The target was a type II toxin-antitoxin system RelE/ParE family toxin from Lactococcus hodotermopsidis.

Target sequence: MRMLVTDSFYEDYNGIIKFLIENNATQKYIAKVESEIKQALDSIEESPYGNPKIEDTPFRKKIRFKYITLYVIYDEFVRVARVFHEKEDWINELD

Starting nanobody (VHH), numbered sequentially along the chain: QVQLVESGGGLVQPGRSLRLSCAASGYISSLARMAWYRQAPGKQRELVASIFSDGTTYYADSVKGRFTISRDNGKNTVYLQMNSLKPEDTAVYYCNVGGPFYWGQGTQVTVSS

Computed backbone of the complex, before any changes:
Amino acid sequence: MRMLVTDSFYEDYNGIIKFLIENNATQKYIAKVESEIKQALDSIEESPYGNPKIEDTPFRKKIRFKYITLYVIYDEFVRVARVFHEKEDWINELD
Amino acid sequence: QVQLVESGGGLVQPGRSLRLSCAASGYISSLARMAWYRQAPGKQRELVASIFSDGTTYYADSVKGRFTISRDNGKNTVYLQMNSLKPEDTAVYYCNVGGPFYWGQGTQVTVSS
Repeated sequence: MRMLVTDSFYEDYNGIIKFLIENNATQKYIAKVESEIKQALDSIEESPYGNPKIEDTPFRKKIRFKYITLYVIYDEFVRVARVFHEKEDWINELD
Repeated sequence: QVQLVESGGGLVQPGRSLRLSCAASGYISSLARMAWYRQAPGKQRELVASIFSDGTTYYADSVKGRFTISRDNGKNTVYLQMNSLKPEDTAVYYCNVGGPFYWGQGTQVTVSS
């Protein structure tokens, strides 16, 4: 299934990487985070229906490592919408 | 859908300079971060430099002051100017755009006397 990535996802991802850099994360840890987010996206692309739907929303969530990726399934594609650290209050950012 | 092609690698003597280029075919969001990574034999890929959509840059400590990342506005191109090259800079250099989504095939940089 085709995967479309939104501007909001790019902004979220940029924020995650900037946060790690600003807080002096090691190169190994940054690489780990990037790898885990990529693997989450690969899993979504491969098995889009394999993750739980968030009640009362169109979103599904993929949890991997410390990050939650939110996406929506349409007839012909998957829209990758957001990515958050598990400690963020991401449920209140869903509209 | 988007292909990244790196160029500008090669074999150079220590103290010399190289300029890497990475051109993308296809559309890339203007919000996408552009970055250079490198991977030396037997090591994990490491972040060398990033340039974010707001112009903020990051450099690994090992290259700070010697390398400069830049991007061409409204363009699908990111550059890495590498000055005062050292043998420790020997690696395959990879272009990355959009975080996890688009990676180049890599270009070899070898710094040897």

All structures here were modelled, and every effect on binding is a prediction rather than a measurement.

## Mutant 1: Y58I and G99Q

Were Y58I and G99Q adopted, the target would be held far more weakly, by prediction, than by the starting design, the first incumbent. In CDR2, isoleucine still lay against target I21, as tyrosine had. In CDR3, G99 had only grazed target Y13, and glutamine grazed both Y13 and E34. Binder T56 even gained a hydrogen bond to target K18. These contacts did not explain the loss, and neither swap could be singled out.

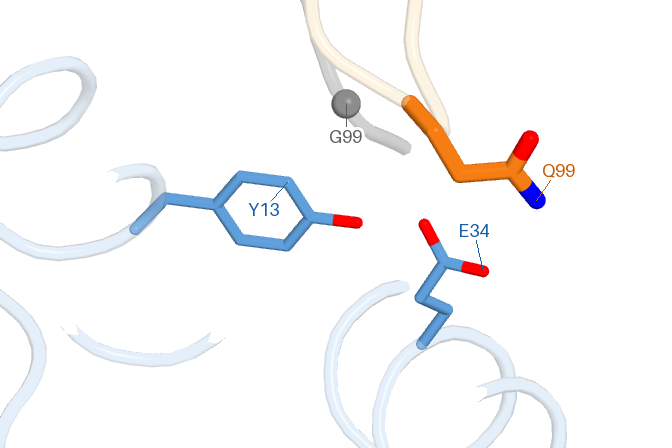
G99Q near target Y13 and E34, with the old side chain gray, the new one orange and target residues blue. The close-ups each come from a single predicted structure, whose polar contacts are dashed; the text counts only contacts that most of the models share.

## Mutant 2: S29L and F52L

Adding S29L and F52L to the binder was expected to make binding much weaker. In the incumbent, S29 of CDR1 hydrogen-bonded to target D7 and rested on Y10, while F52 of CDR2 covered target N14, I17, K18 and I21. Leucine has neither serine's hydroxyl nor phenylalanine's flat ring. The mutant could not be placed reliably on the target, leaving open which difference mattered.

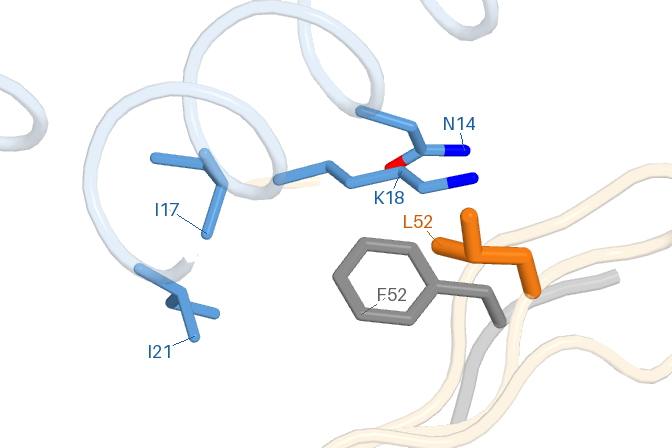
F52L beside target N14, I17, K18 and I21.

## Mutant 3: R33N and D54S

Introduced together, R33N and D54S were a large predicted setback for binding. R33 in CDR1 had formed a salt bridge with target E34, and D54 in CDR2 another with target K18. Both became small neutral residues, and no dependable complex emerged. Lost charge pairing was a plausible cause, though the cost could not be divided between the swaps.

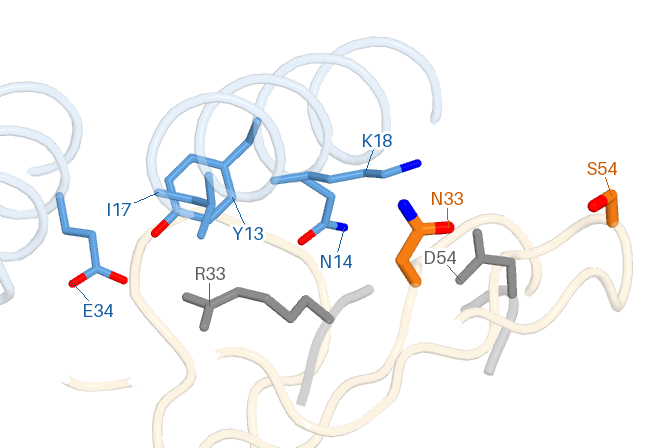
R33N and D54S with target Y13, N14, I17, K18 and E34.

## Mutant 4: R33Q

The R33Q mutant was expected to bind more weakly than the incumbent. Glutamine settled against target N14, and the salt bridge to target E34 was gone. Because glutamine is fairly long and polar but uncharged, this single swap suggested that polarity could not replace arginine's charge and reach.

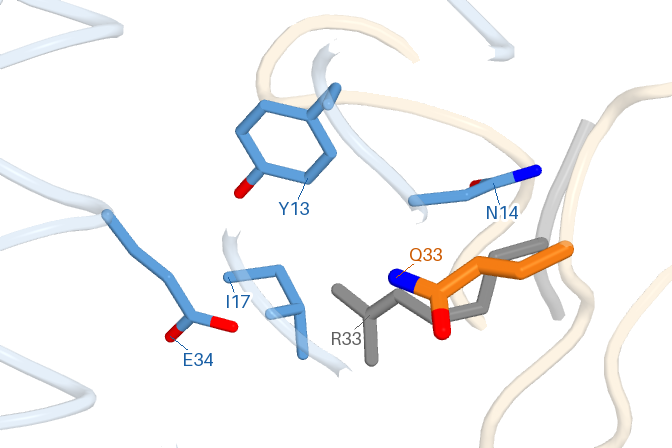
R33Q among target Y13, N14, I17 and E34.

## Mutant 5: Y58N

As a variant of the incumbent, Y58N was modelled to be a weaker binder. Both residues touched target I21, so the partner was unchanged. An isoleucine side chain is purely hydrocarbon, however, and a small polar amide probably covered it less favorably than a broad aromatic ring.

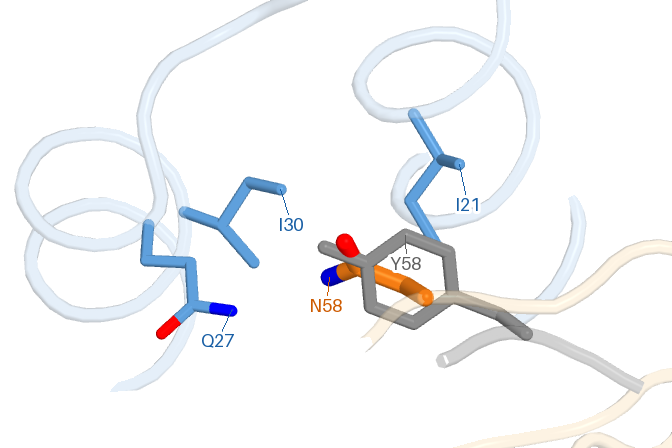
Y58N facing target I21, Q27 and I30.

## Mutant 6: F52R and G98K

As a result of F52R and G98K, predicted affinity fell sharply, and the binder's position became uncertain. F52 had covered a patch that included target I17 and I21, while G98 in CDR3 had only brushed target Y10. A charge may have suited the isoleucines poorly, or lysine may have lacked room where glycine had been; the double swap could not distinguish these ideas.

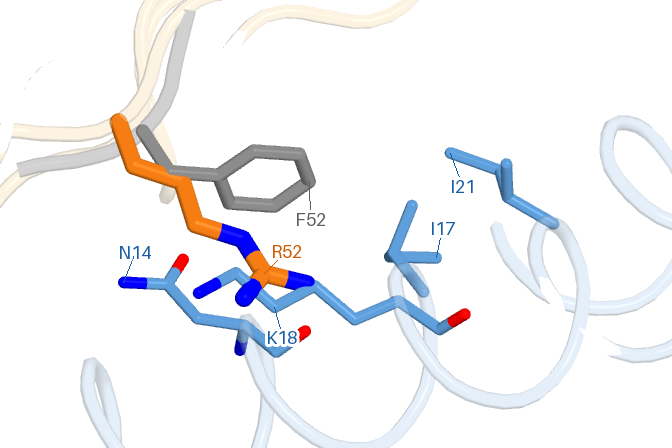
F52R with target N14, I17, K18 and I21, the mutant superimposed on the incumbent's pose.

## Mutant 7: D54W

Were D54W adopted, the modelled hold on the target would be far weaker. The swap replaced the small acidic partner of target K18 with a bulky neutral ring system, and no trustworthy binding arrangement was found. Losing the salt bridge probably contributed, perhaps along with difficulty accommodating tryptophan.

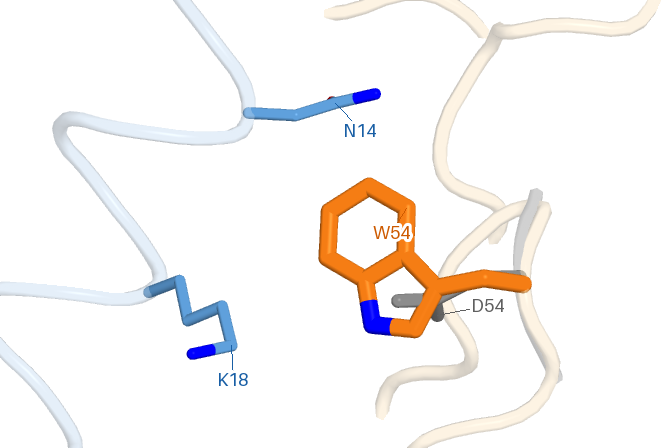
D54W next to target N14 and K18.

## Mutant 8: D54Y

Adding D54Y was predicted to weaken binding. Tyrosine gave up the salt bridge to target K18 without finding a lasting contact of its own, and binder F52 lost touch with target I17. The penalty was smaller than with tryptophan, but both results suggested that an aromatic ring was a poor substitute for a carboxylate beside this lysine.

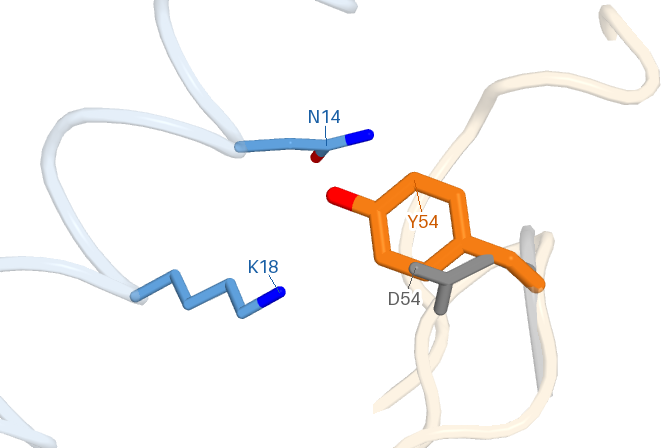
D54Y next to target N14 and K18.

## Mutant 9: R33Y and Y58N

Introduced into the incumbent, R33Y and Y58N were a severe setback for computed binding. They removed the arginine that paired with target E34 and the ring that lay on target I21, and the model was too uncertain to assign new contacts. Since Y58N alone had cost less, R33Y appeared to add harm, consistent with a need for positive charge there.

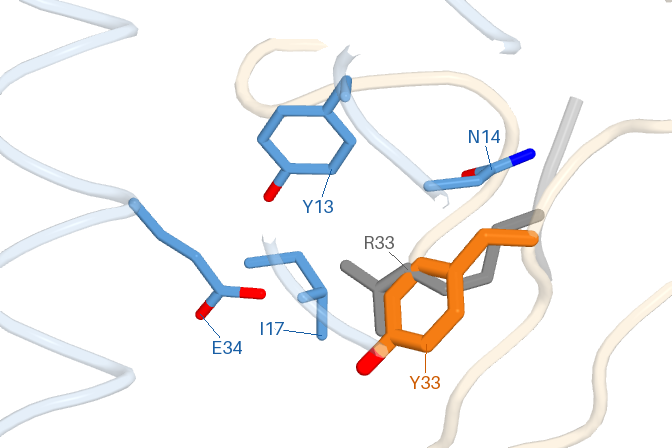
R33Y among target Y13, N14, I17 and E34.

## Mutant 10: G99K and F101M

The mutant carrying G99K and F101M was expected to bind far more weakly than the incumbent. In CDR3, G99 had scarcely reached target Y13, whereas F101 had nestled against target V5, F9, Y10 and L41. No reliable placement was obtained. Flexible methionine may have fitted that hydrophobic patch less well, or lysine may have disturbed a loop shaped by glycine.

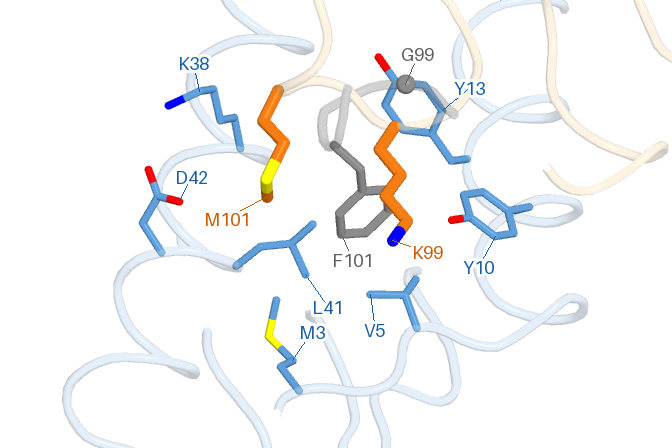
F101M and G99K with target M3, V5, Y10, Y13, K38, L41 and D42.

## Mutant 11: S29E and F52L

With S29E and F52L, the nanobody was a weaker predicted binder than the incumbent, and it shifted on the target. Unlike serine, E29 made no persistent contact, while L52 met target I21 and Q27. Binder L31 and A32 came away from target D7 and Y10, respectively. Glutamate put a negative charge where a hydroxyl had bonded to acidic D7, so repulsion might have loosened CDR1.

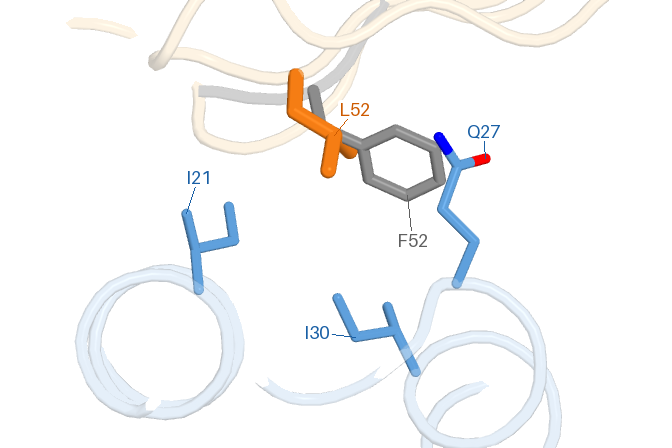
F52L near target I21, Q27 and I30, with the earlier binder superimposed on the new pose.

## Mutant 12: F52L

As a result of F52L alone, predicted affinity rose greatly, and this mutant became the incumbent. Leucine kept the contacts with target I17 and K18 but relinquished N14 and I21. Elsewhere, binder L31 gained contact with target Y10, and framework residues Y37 and L47 reached target A31 and I30, respectively. The smaller hydrophobic side chain may have let the surrounding surfaces settle together.

This result also clarified mutants 2 and 11. Each differed from the new incumbent only at binder position 29, so their deficits could be traced to replacing serine, plausibly through loss of its hydrogen bond to target D7.

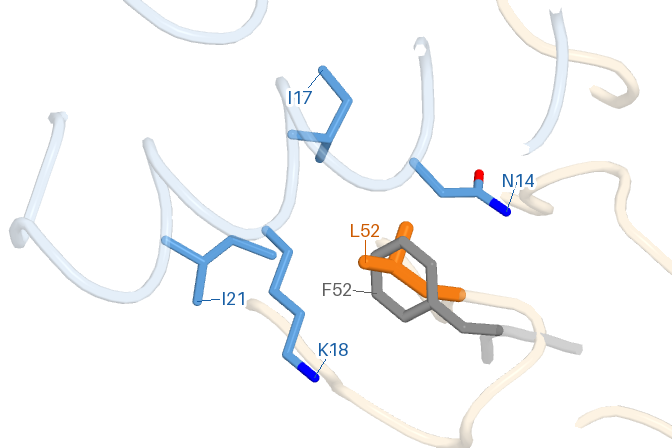
F52L beside target N14, I17, K18 and I21.

## Mutant 13: L31V

Were L31V adopted on top of F52L, the predicted grip on the target would be much weaker. Locally, little changed: either CDR1 residue touched target D7, Y10 and E11 and hydrogen-bonded through its backbone to N14. Farther away, binder L52 traded target I17 for N14, binder P100 gained target L41, and the new framework contacts with target A31 and I30 disappeared. The shorter, beta-branched valine seemed to alter how the whole binder sat.

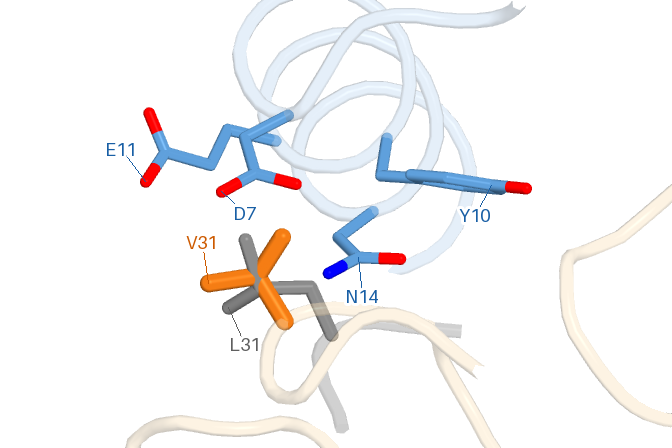
L31V against target D7, Y10, E11 and N14.

## Mutant 14: Y58W and F101Q

Adding Y58W and F101Q was predicted to tighten binding, and both were carried forward with F52L. Tryptophan lay against target I21, Q27 and I30, as the incumbent's tyrosine had, but lacked its hydrogen bond to the Q27 backbone. Q101 left target V5 and F9, stayed against L41 and hydrogen-bonded to Y10.

Binder P100 and W103 gained contacts with target E34 and K38, respectively, while binder L31 lost target Y10 and binder A60 lost target Q27. The broader ring, the new hydrogen bond or both might have outweighed the losses, but neither swap was tested alone.

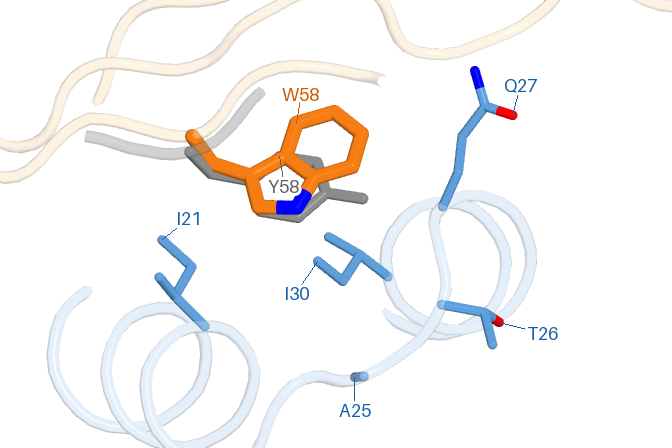
Y58W facing target I21, A25, T26, Q27 and I30.

## Mutant 15: T57S and W58I

Introduced into this incumbent, T57S and W58I were a major predicted setback. In CDR2, serine lost threonine's faint contact with target I21, and isoleucine retained target I21 and Q27 but not I30. Binder Y37 lost its contact with target A31 and its hydrogen bond to E34, and binder E46 its hydrogen bond to target Q27. New contacts from binder L52 to target N14 and from binder P100 to target L41 did not compensate. Together with mutants 1 and 5, this suggested that position 58 needed a large ring, although T57S could have contributed.

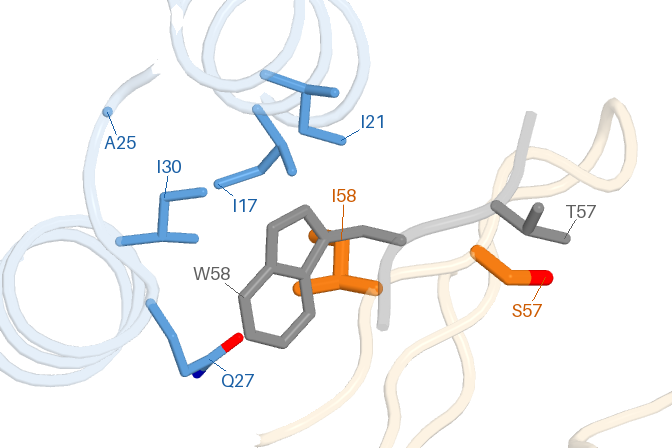
W58I and T57S with target I17, I21, A25, Q27 and I30.

## Mutant 16: L52Y and S53L

As a result of L52Y and S53L, computed affinity dropped steeply, and no convincing complex remained. In CDR2, L52 had rested on target I17 and K18, and S53 had hydrogen-bonded to target N14. Tyrosine restored the aromatic bulk whose removal had helped, while leucine eliminated a hydroxyl. Either could have been responsible.

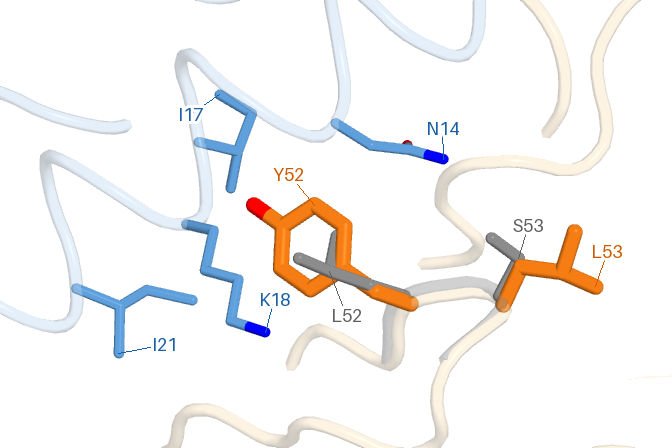
L52Y and S53L with target N14, I17, K18 and I21, the mutant superimposed on the incumbent's pose.

## What the predictions favored

The best design was mutant 14, carrying F52L, Y58W and F101Q. Its interface was modelled with confidence, and it was predicted to bind far better than the start.

Final sequence: QVQLVESGGGLVQPGRSLRLSCAASGYISSLARMAWYRQAPGKQRELVASILSDGTTWYADSVKGRFTISRDNGKNTVYLQMNSLKPEDTAVYYCNVGGPQYWGQGTQVTVSS

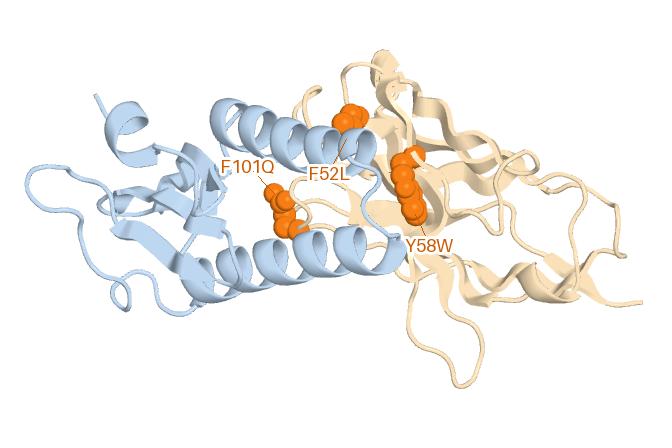
The final complex, with the target pale blue, the binder pale orange and the F52L, Y58W and F101Q side chains as orange spheres.

The predictions favored complementary charges along the target's helices: binder R33 opposite target E34, and binder D54 opposite target K18. In CDR1, they preferred a small hydrogen-bonding serine at 29, beside target D7, and leucine over valine at 31.

Preferred size depended on location. Binder position 52 did best with leucine against target I17 and K18, whereas 58 did best with an aromatic ring across target I21, Q27 and I30. Tryptophan at 58 and glutamine at 101 were supported only as a pair. Binder S53, P100 and framework residues Y37, E46, L47 and W103 extended the interface, though their individual contributions were untested.

The changes to avoid, on these predictions, were neutralizing either salt bridge, placing leucine or glutamate at 29, keeping a bulky side chain at 52 and shrinking 31 or 58. Long side chains in place of binder G98 or G99 also appeared only in weaker predicted binders, though always alongside another swap.